Side-chain replacements in a nanobody designed against a DUF1330 domain-containing protein

The target is a DUF1330 domain-containing protein from Bacteroidota.

Target sequence: MSEEKAILVINAIVNKENMAEVPVYLENIMPVFAKNGGKPVGRYKTVQQLEGIDSPEMIAIFEFESVDVINTMINGADFTNLSDLRARVFDKLNMVICTEL

Starting nanobody, numbered sequentially along the chain: QVQLVESGGGLVQAGGSLRLSCAVSGRTDAIAAVGWFRQAPGKEREFVATIISEDDRTLYADSVKGRFTISRDTAKNMVFLQMNSLKIEDTALYYCAVALMPVEPRLQYEDEYDYWGQGTQVTVSS

Predicted complex (target, then binder):
């Protein structure tokens, strides 16, 4: 696949009863991203949905060296072992891999 | 969780020096940056300095460059702020803070930081 830098875009809706768990998730997921060379390049909070449905509440954007690095990380045990924590903290979590146009 | 305890504040004459300490405990392996902020009476909290855990790169507010130095001792999980040539306008409550997922160009903004200490008072007299 692409040898150019890849962008991981993460959209989330937080479980309101578990807002305090967001830093706990970050404590666990950020070492995984860093070990795989991921660097945060954007962190945003939704102010207003202008069009569509299912607006995220939080958006995070990471840069990685390649699409292949992201796919390896996502399928690795370090990432998959956090599935129960992810499900507890977020009502909705979408992740997409992008490259620059 | 990450816990932060500041110490080293006090009363000092203008032109003097102080060294602030931030003891960091808990999930220290997840820390991406440690910063110092300060709040003077009647003012908003403002950025002072940050150190990035990956490579110890540092960022400073323009108002403290050349006078303040941020450093850390990873073996002791301590971050320090050496404050030299202190001015009356440096009087403030100083906080340390931890960022877990910082976007590096935004490290001067307090909302990039996830955990905060309770602060230590620095008072500079003429």
């Amino acid at each position: 696949m692409s040898e150019e830098k890849a962008i991981l875009v993460i959209n989330a809706i937080v479980n309101k009863e578990n807002m305090a768990e967001v830093p706990v998730y970050l404590e666990n997921i950020m070492p995984v991203f860093a070990k795989n060379g991921g660097k945060p390049v954007g962190r945003y909070k939704t102010v207003q949905q202008l069009e569509g449905i299912d607006s995220p509440e939080m958006i995070a954007i990471f840069e990685f060296e390649s699409v292949d690095v992201i796919n390896t990380m996502i399928n690795g045990a370090d990432f998959t072992n956090l599935s129960d924590l992810r499900a507890r903290v977020f009502d909705k979590l979408n992740m997409v891999i992008c490259t620059e146009l | 969780q990450v816990q932060l305890v500041e110490s080293g504040g006090g009363l000092v004459q203008a032109g003097g020096s102080l060294r602030l300490s931030c003891a960091v405990s808990g999930r220290t392996d997840a820390i991406a940056a440690v910063g110092w902020f300060r709040q003077a009476p009647g003012k908003e909290r403002e950025f002072v300095a940050t150190i990035i855990s990956e490579d110890d790169r540092t960022l400073y507010a323009d108002s403290v460059k050349g006078r303040f130095t941020i450093s850390r001792d990873t073996a002791k999980n301590m971050v320090f702020l050496q404050m030299n040539s202190l001015k009356i306008e440096d009087t403030a409550l100083y906080y340390c803070a931890v960022a877990l997922m910082p976007v590096e160009p935004r490290l001067q903004y307090e909302d990039e930081y996830d955990y905060w200490g309770q602060g230590t008072q620095v008072t500079v007299s003429s």

Nothing here is measured: all structures and effects on binding are computational predictions.

(1) Leu100Tyr is predicted to destabilize the complex strongly relative to the starting nanobody, the initial reference. Leu100, in CDR3, lies against Pro23, Leu26 and Glu27 of a target helix, whereas the tyrosine variant cannot be placed reliably on the target. With the rest of the loop unchanged, the longer, rigid side chain may be hard to accommodate.

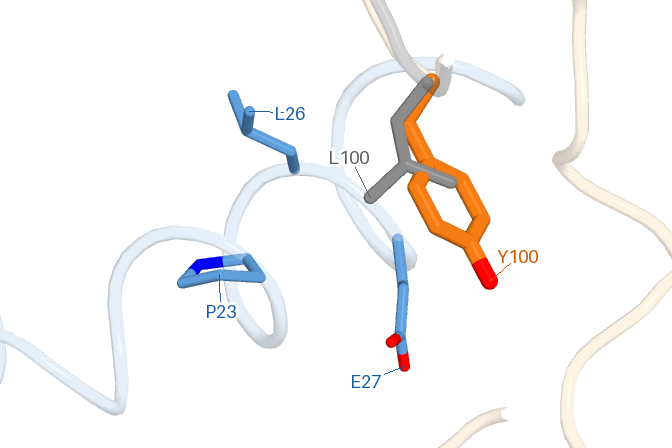
Leu100Tyr overlaid on the reference pose, with the old side chain gray, the new one orange and target Pro23, Leu26 and Glu27 blue. Throughout, dashed lines are the polar contacts of just the one model drawn; the description keeps to bonds found in a majority of the models.

(2) Val103Ala is also predicted to destabilize the complex greatly. In the reference, this CDR3 valine covers a target strand from Pro40 through Val41 and Gly42 to Arg43. Alanine yields no dependable binding geometry, suggesting that a lone methyl group offers the strand too little nonpolar surface.

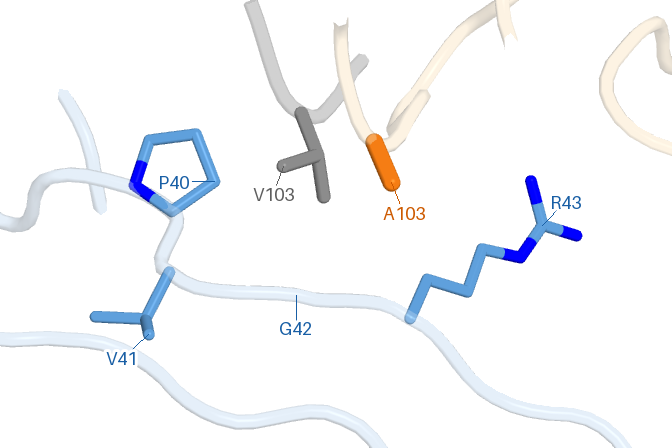
Val103Ala beside target Pro40, Val41, Gly42 and Arg43.

(3) For Met101Trp, a large destabilization is predicted. Met101 of CDR3 reaches between the target's helix (Leu26, Met30) and strands (Pro40, Arg43, Ala60, Phe62), and its backbone hydrogen-bonds to Arg43. With tryptophan the binding mode becomes uncertain, probably because a bulky indole cannot adapt to a space that suits flexible methionine.

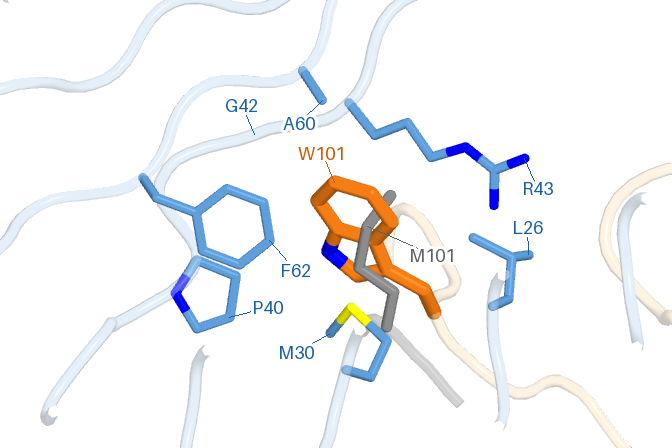
Met101Trp among target Leu26, Met30, Pro40, Arg43, Ala60 and Phe62.

(4) Leu100Pro is predicted to destabilize the complex severely. No well-defined arrangement replaces the leucine's packing against target Pro23, Leu26 and Glu27. Proline has less reach and restricts the backbone, so it may also misplace the neighboring binder residue, Met101.

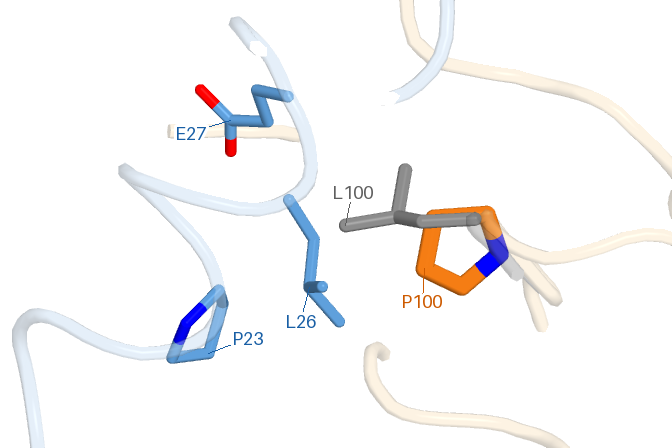
Leu100Pro superposed on the reference pose, with target Pro23, Leu26 and Glu27.

(5) Glu112Leu is predicted to stabilize the complex, and this variant becomes the reference. The CDR3 glutamate only grazes target Arg43, while leucine packs against it and forms a backbone hydrogen bond to it. Binder Pro102 also gains contact with target Pro40. In exchange, binder Met101 loses its contact with target Leu26 and its hydrogen bond to Arg43, and binder Val103 parts from Arg43. The benefit may come from covering the arginine's aliphatic stem or from the resettling of the loop.

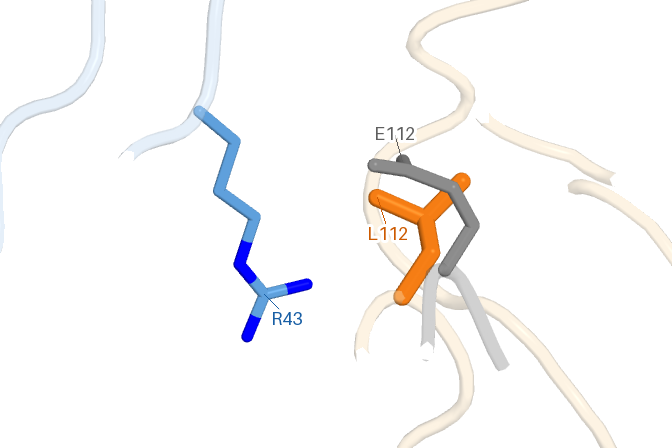
Glu112Leu next to target Arg43.

(6) Leu100Tyr + Val103Ile is predicted to stabilize the complex, and both replacements are carried forward. Tyr100 meets the same target residues as leucine (Pro23, Leu26, Glu27), and Ile103 extends the strand contact to target Arg43. Binder Ala30 gains packing against target Pro31. Binder Met101 leaves target Ala60, and hydrogen bonds from binder Arg27 and Leu112 to target Glu27 and Arg43, respectively, are lost. The contrast with variant 1 suggests that tyrosine depends on its surroundings, which now include both Ile103 and Leu112.

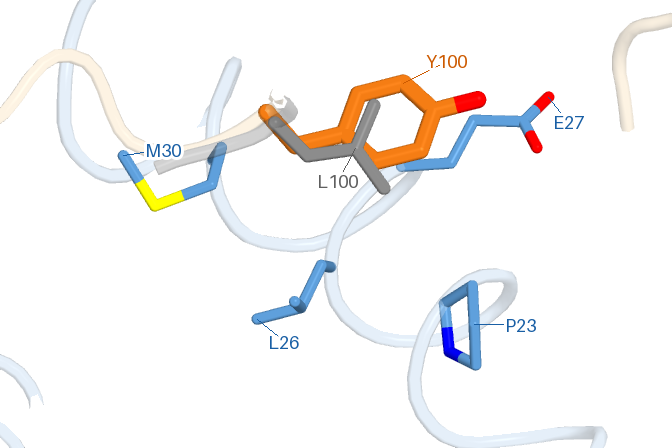
Leu100Tyr against target Pro23, Leu26, Glu27 and Met30.

(7) With Tyr100Leu + Leu112Gly, the complex is predicted to be strongly destabilized. Leucine keeps the tyrosine's three partners on the target helix, while glycine gives up a marginal contact with target Arg43. Binder Arg27 and Tyr115 gain hydrogen bonds to target Glu27, and binder Ala30 loses target Pro31. These shifts hardly explain so large an effect. A more flexible CDR3 or the missing ring could contribute, but the two replacements are not separated.

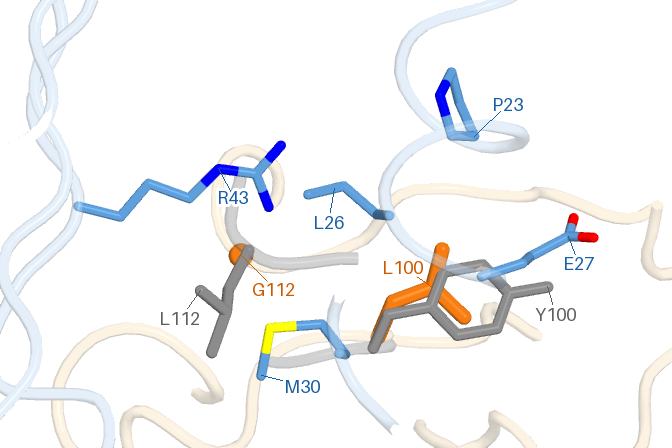
Tyr100Leu + Leu112Gly with target Pro23, Leu26, Glu27, Met30 and Arg43.

(8) Pro102Met brings a large predicted destabilization. Pro102 rests on target Pro40, and the methionine variant has no reliable placement. The proline ring may help shape CDR3 so that the flanking Met101 and Ile103 face the target, a role that methionine apparently does not fill.

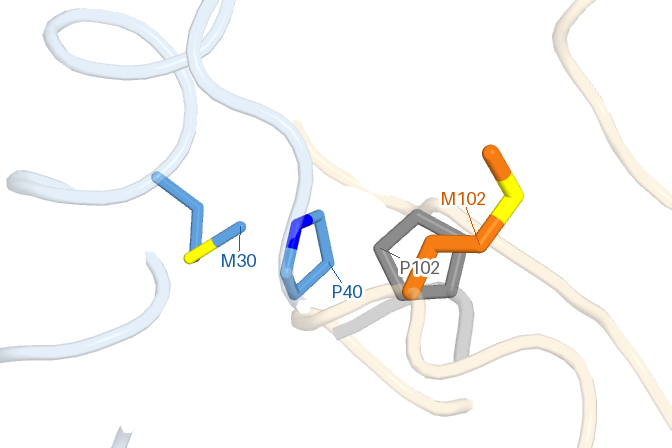
Pro102Met overlaid on the reference pose, near target Met30 and Pro40.

(9) Ala30Val + Asp114Ser is predicted to destabilize the complex sharply. In the reference, Ala30 of CDR1 sits against target Glu27 and Pro31, while Asp114 of CDR3 touches target Pro23 and forms a salt bridge with Arg43. The variant's own contacts are uncertain. Serine cannot supply the charge and valine may crowd the helix, so either could be responsible.

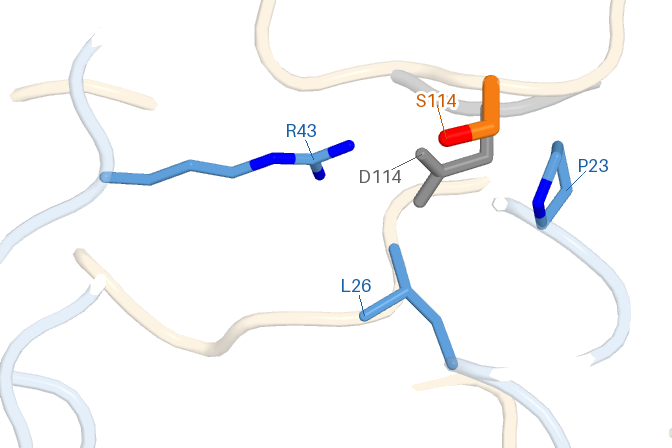
Asp114Ser superposed on the reference pose, with target Pro23, Leu26 and Arg43.

(10) The prediction for Met101Asp is a strongly destabilized complex. Methionine here contacts target Met30, Arg43 and Phe62, and no convincing bound arrangement emerges with aspartate. Despite the nearby arginine, burying a short, charged side chain in this largely hydrophobic site is probably costly.

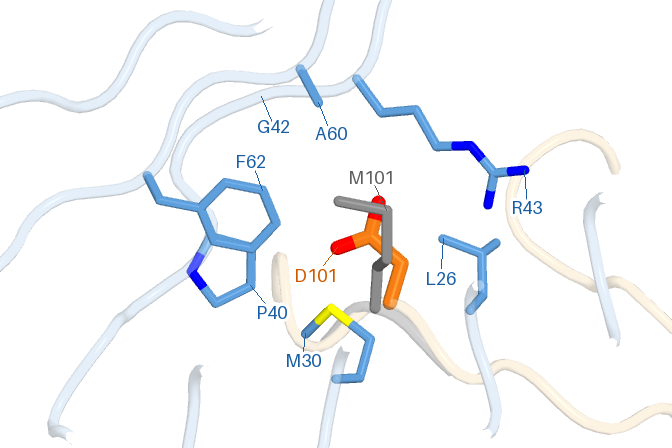
Met101Asp on the reference pose, among target Leu26, Met30, Pro40, Arg43, Ala60 and Phe62.

(11) Tyr115Arg is predicted to stabilize the complex and is adopted into the reference. At the end of CDR3, arginine preserves the tyrosine's packing against target Pro23 and adds a salt bridge to target Glu27. That glutamate also gains hydrogen bonds from binder Tyr100 and the backbone of binder Val2. A long, positive side chain seems well suited to covering the proline while organizing a polar network around the acid.

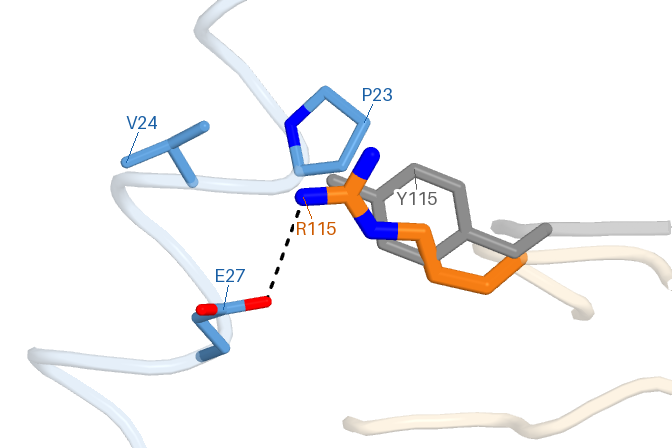
Tyr115Arg beside target Pro23, Val24 and Glu27.

(12) Pro102His leaves the predicted stability essentially unchanged, and the reference keeps proline. Histidine only brushes target Pro40, against which proline packs. Close contact there therefore appears dispensable, although the contacts do not explain why histidine is tolerated when methionine, in an earlier background, is not.

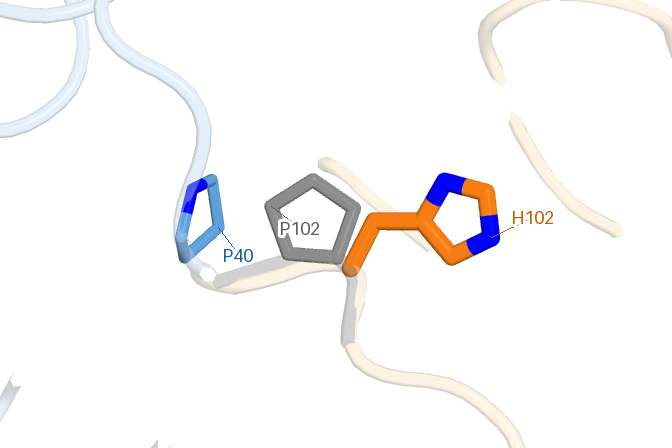
Pro102His next to target Pro40.

(13) Asp29Leu is predicted to destabilize the complex. Asp29 of CDR1 lies at the rim of the interface, just reaching target Pro31, and leucine finds no persistent partner. The contacts offer little explanation, but an exposed hydrophobic group or an altered loop shape may be unfavorable.

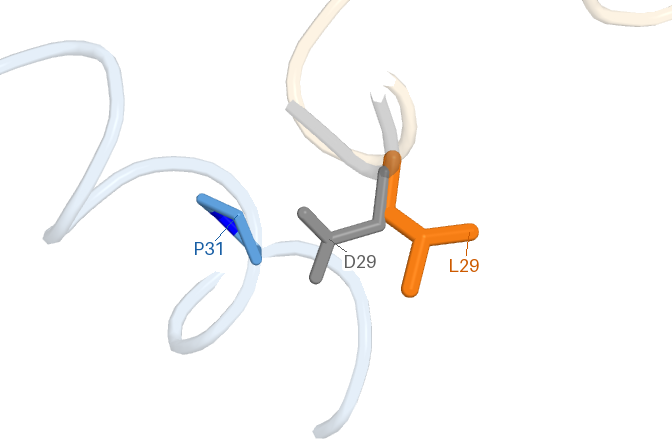
Asp29Leu near target Pro31.

(14) Strong destabilization is predicted for Tyr100Lys. The tyrosine lies across target Pro23, Leu26 and Glu27 and hydrogen-bonds to the last of these, whereas lysine leaves the nanobody's position unresolved. Although lysine could in principle pair with the glutamate, this site appears to need the broader nonpolar surface of tyrosine or leucine.

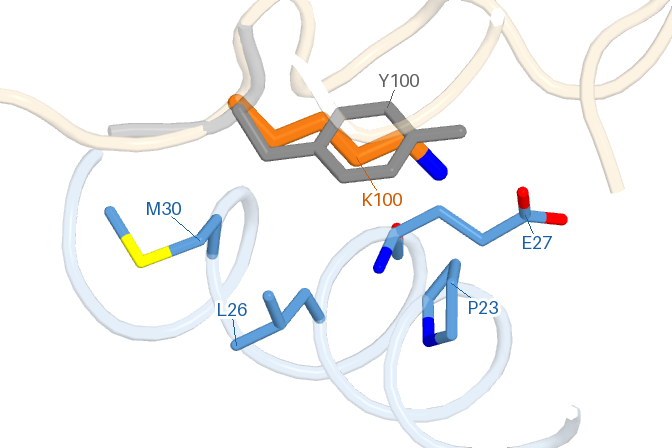
Tyr100Lys overlaid on the reference pose, with target Pro23, Leu26, Glu27 and Met30.

(15) Ala30His is predicted to destabilize the complex greatly. Alanine contacts both Glu27 and Pro31 of the target, but histidine retains only Pro31. The backbone hydrogen bond from binder framework residue Gln1 to target Glu27 also disappears. The larger ring probably prevents CDR1 and the nearby amino terminus from settling against the helix.

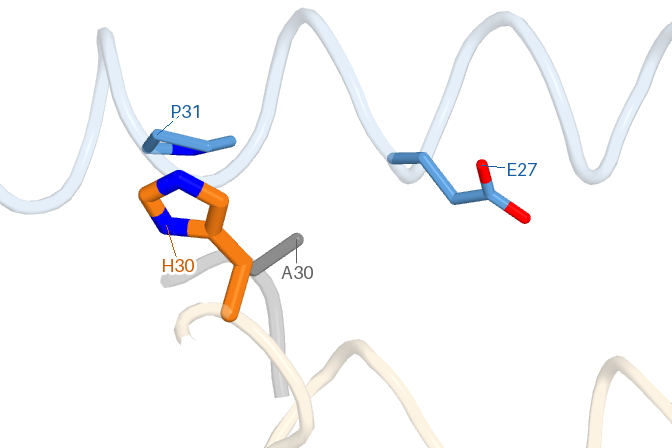
Ala30His against target Glu27 and Pro31.

(16) Tyr100Val + Ile103Ala gives a large predicted destabilization. Both replacements shorten packing residues: Tyr100 on the target helix, where it also hydrogen-bonds to Glu27, and Ile103 on target Pro40, Gly42 and Arg43. No trustworthy binding geometry remains. Variant 2 suggests that the alanine alone could account for this, so the valine's share is unknown.

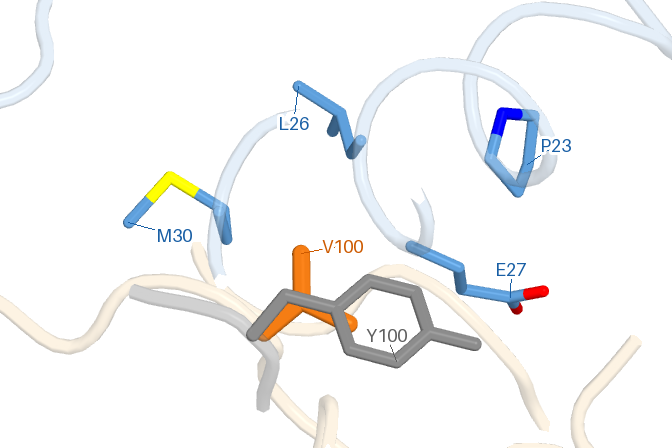
Tyr100Val with target Pro23, Leu26, Glu27 and Met30.

(17) Arg115Pro is predicted to destabilize the complex severely. Arginine provides packing against target Pro23 and the salt bridge to target Glu27, and the proline variant cannot be positioned with any certainty. Proline removes the charge and the backbone amide hydrogen, and may distort the base of CDR3.

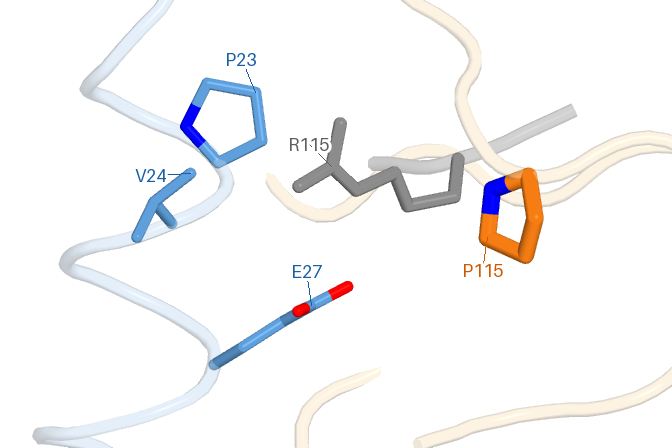
Arg115Pro superposed on the reference pose, beside target Pro23, Val24 and Glu27.

(18) Ile103Val, a return to the starting residue, is predicted to destabilize the complex. Both side chains contact target Pro40 and Gly42, but valine touches Val41 in place of Arg43. Binder Pro102 loses target Pro40, while binder Met101 regains target Ala60 and its backbone hydrogen bond to Arg43. This single replacement isolates a benefit of isoleucine in this background, plausibly from the reach of its extra carbon.

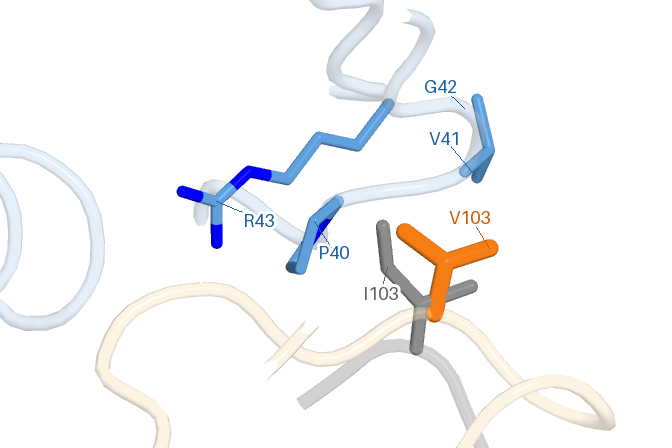
Ile103Val along target Pro40, Val41, Gly42 and Arg43.

The best design overall is variant 11, which carries Leu100Tyr + Val103Ile + Glu112Leu + Tyr115Arg. Its interface is modelled with confidence, and its complex is predicted to be far more stable than that of the starting nanobody.

Final sequence: QVQLVESGGGLVQAGGSLRLSCAVSGRTDAIAAVGWFRQAPGKEREFVATIISEDDRTLYADSVKGRFTISRDTAKNMVFLQMNSLKIEDTALYYCAVAYMPIEPRLQYEDLYDRWGQGTQVTVSS

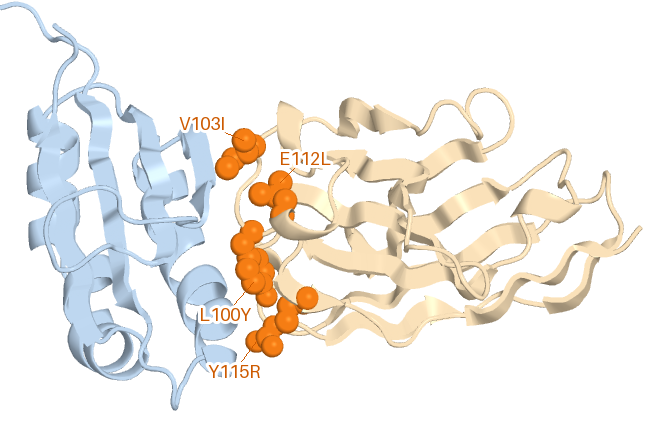
The whole final complex, with the target pale blue, the nanobody pale orange and the side chains that differ from the start as orange spheres.

The predictions favor a binder whose CDR3 lays nonpolar side chains across the target's helix and adjoining strands. Flexible Met101 fits among target Met30, Pro40, Arg43 and Phe62, and Ile103 serves better than valine along the strand. Position 100 needs a substantial uncharged side chain against target Pro23, Leu26 and Glu27: leucine in the starting loop, or tyrosine in the company of Leu112 and preferably Ile103.

Around this core, the favored design matches two target charges, with binder Asp114 facing Arg43 and binder Arg115 facing Glu27. It keeps a small alanine at binder position 30, close to the helix. Leucine is preferred to glutamate at 112, although it makes little direct contact in the final complex.

On the binder, the predictions argue against tryptophan or aspartate at 101, alanine at 103, lysine at 100, proline at 100 or 115, a bulky residue at 30 and leucine at 29. Position 102 accepts proline or histidine, whereas methionine is disfavored.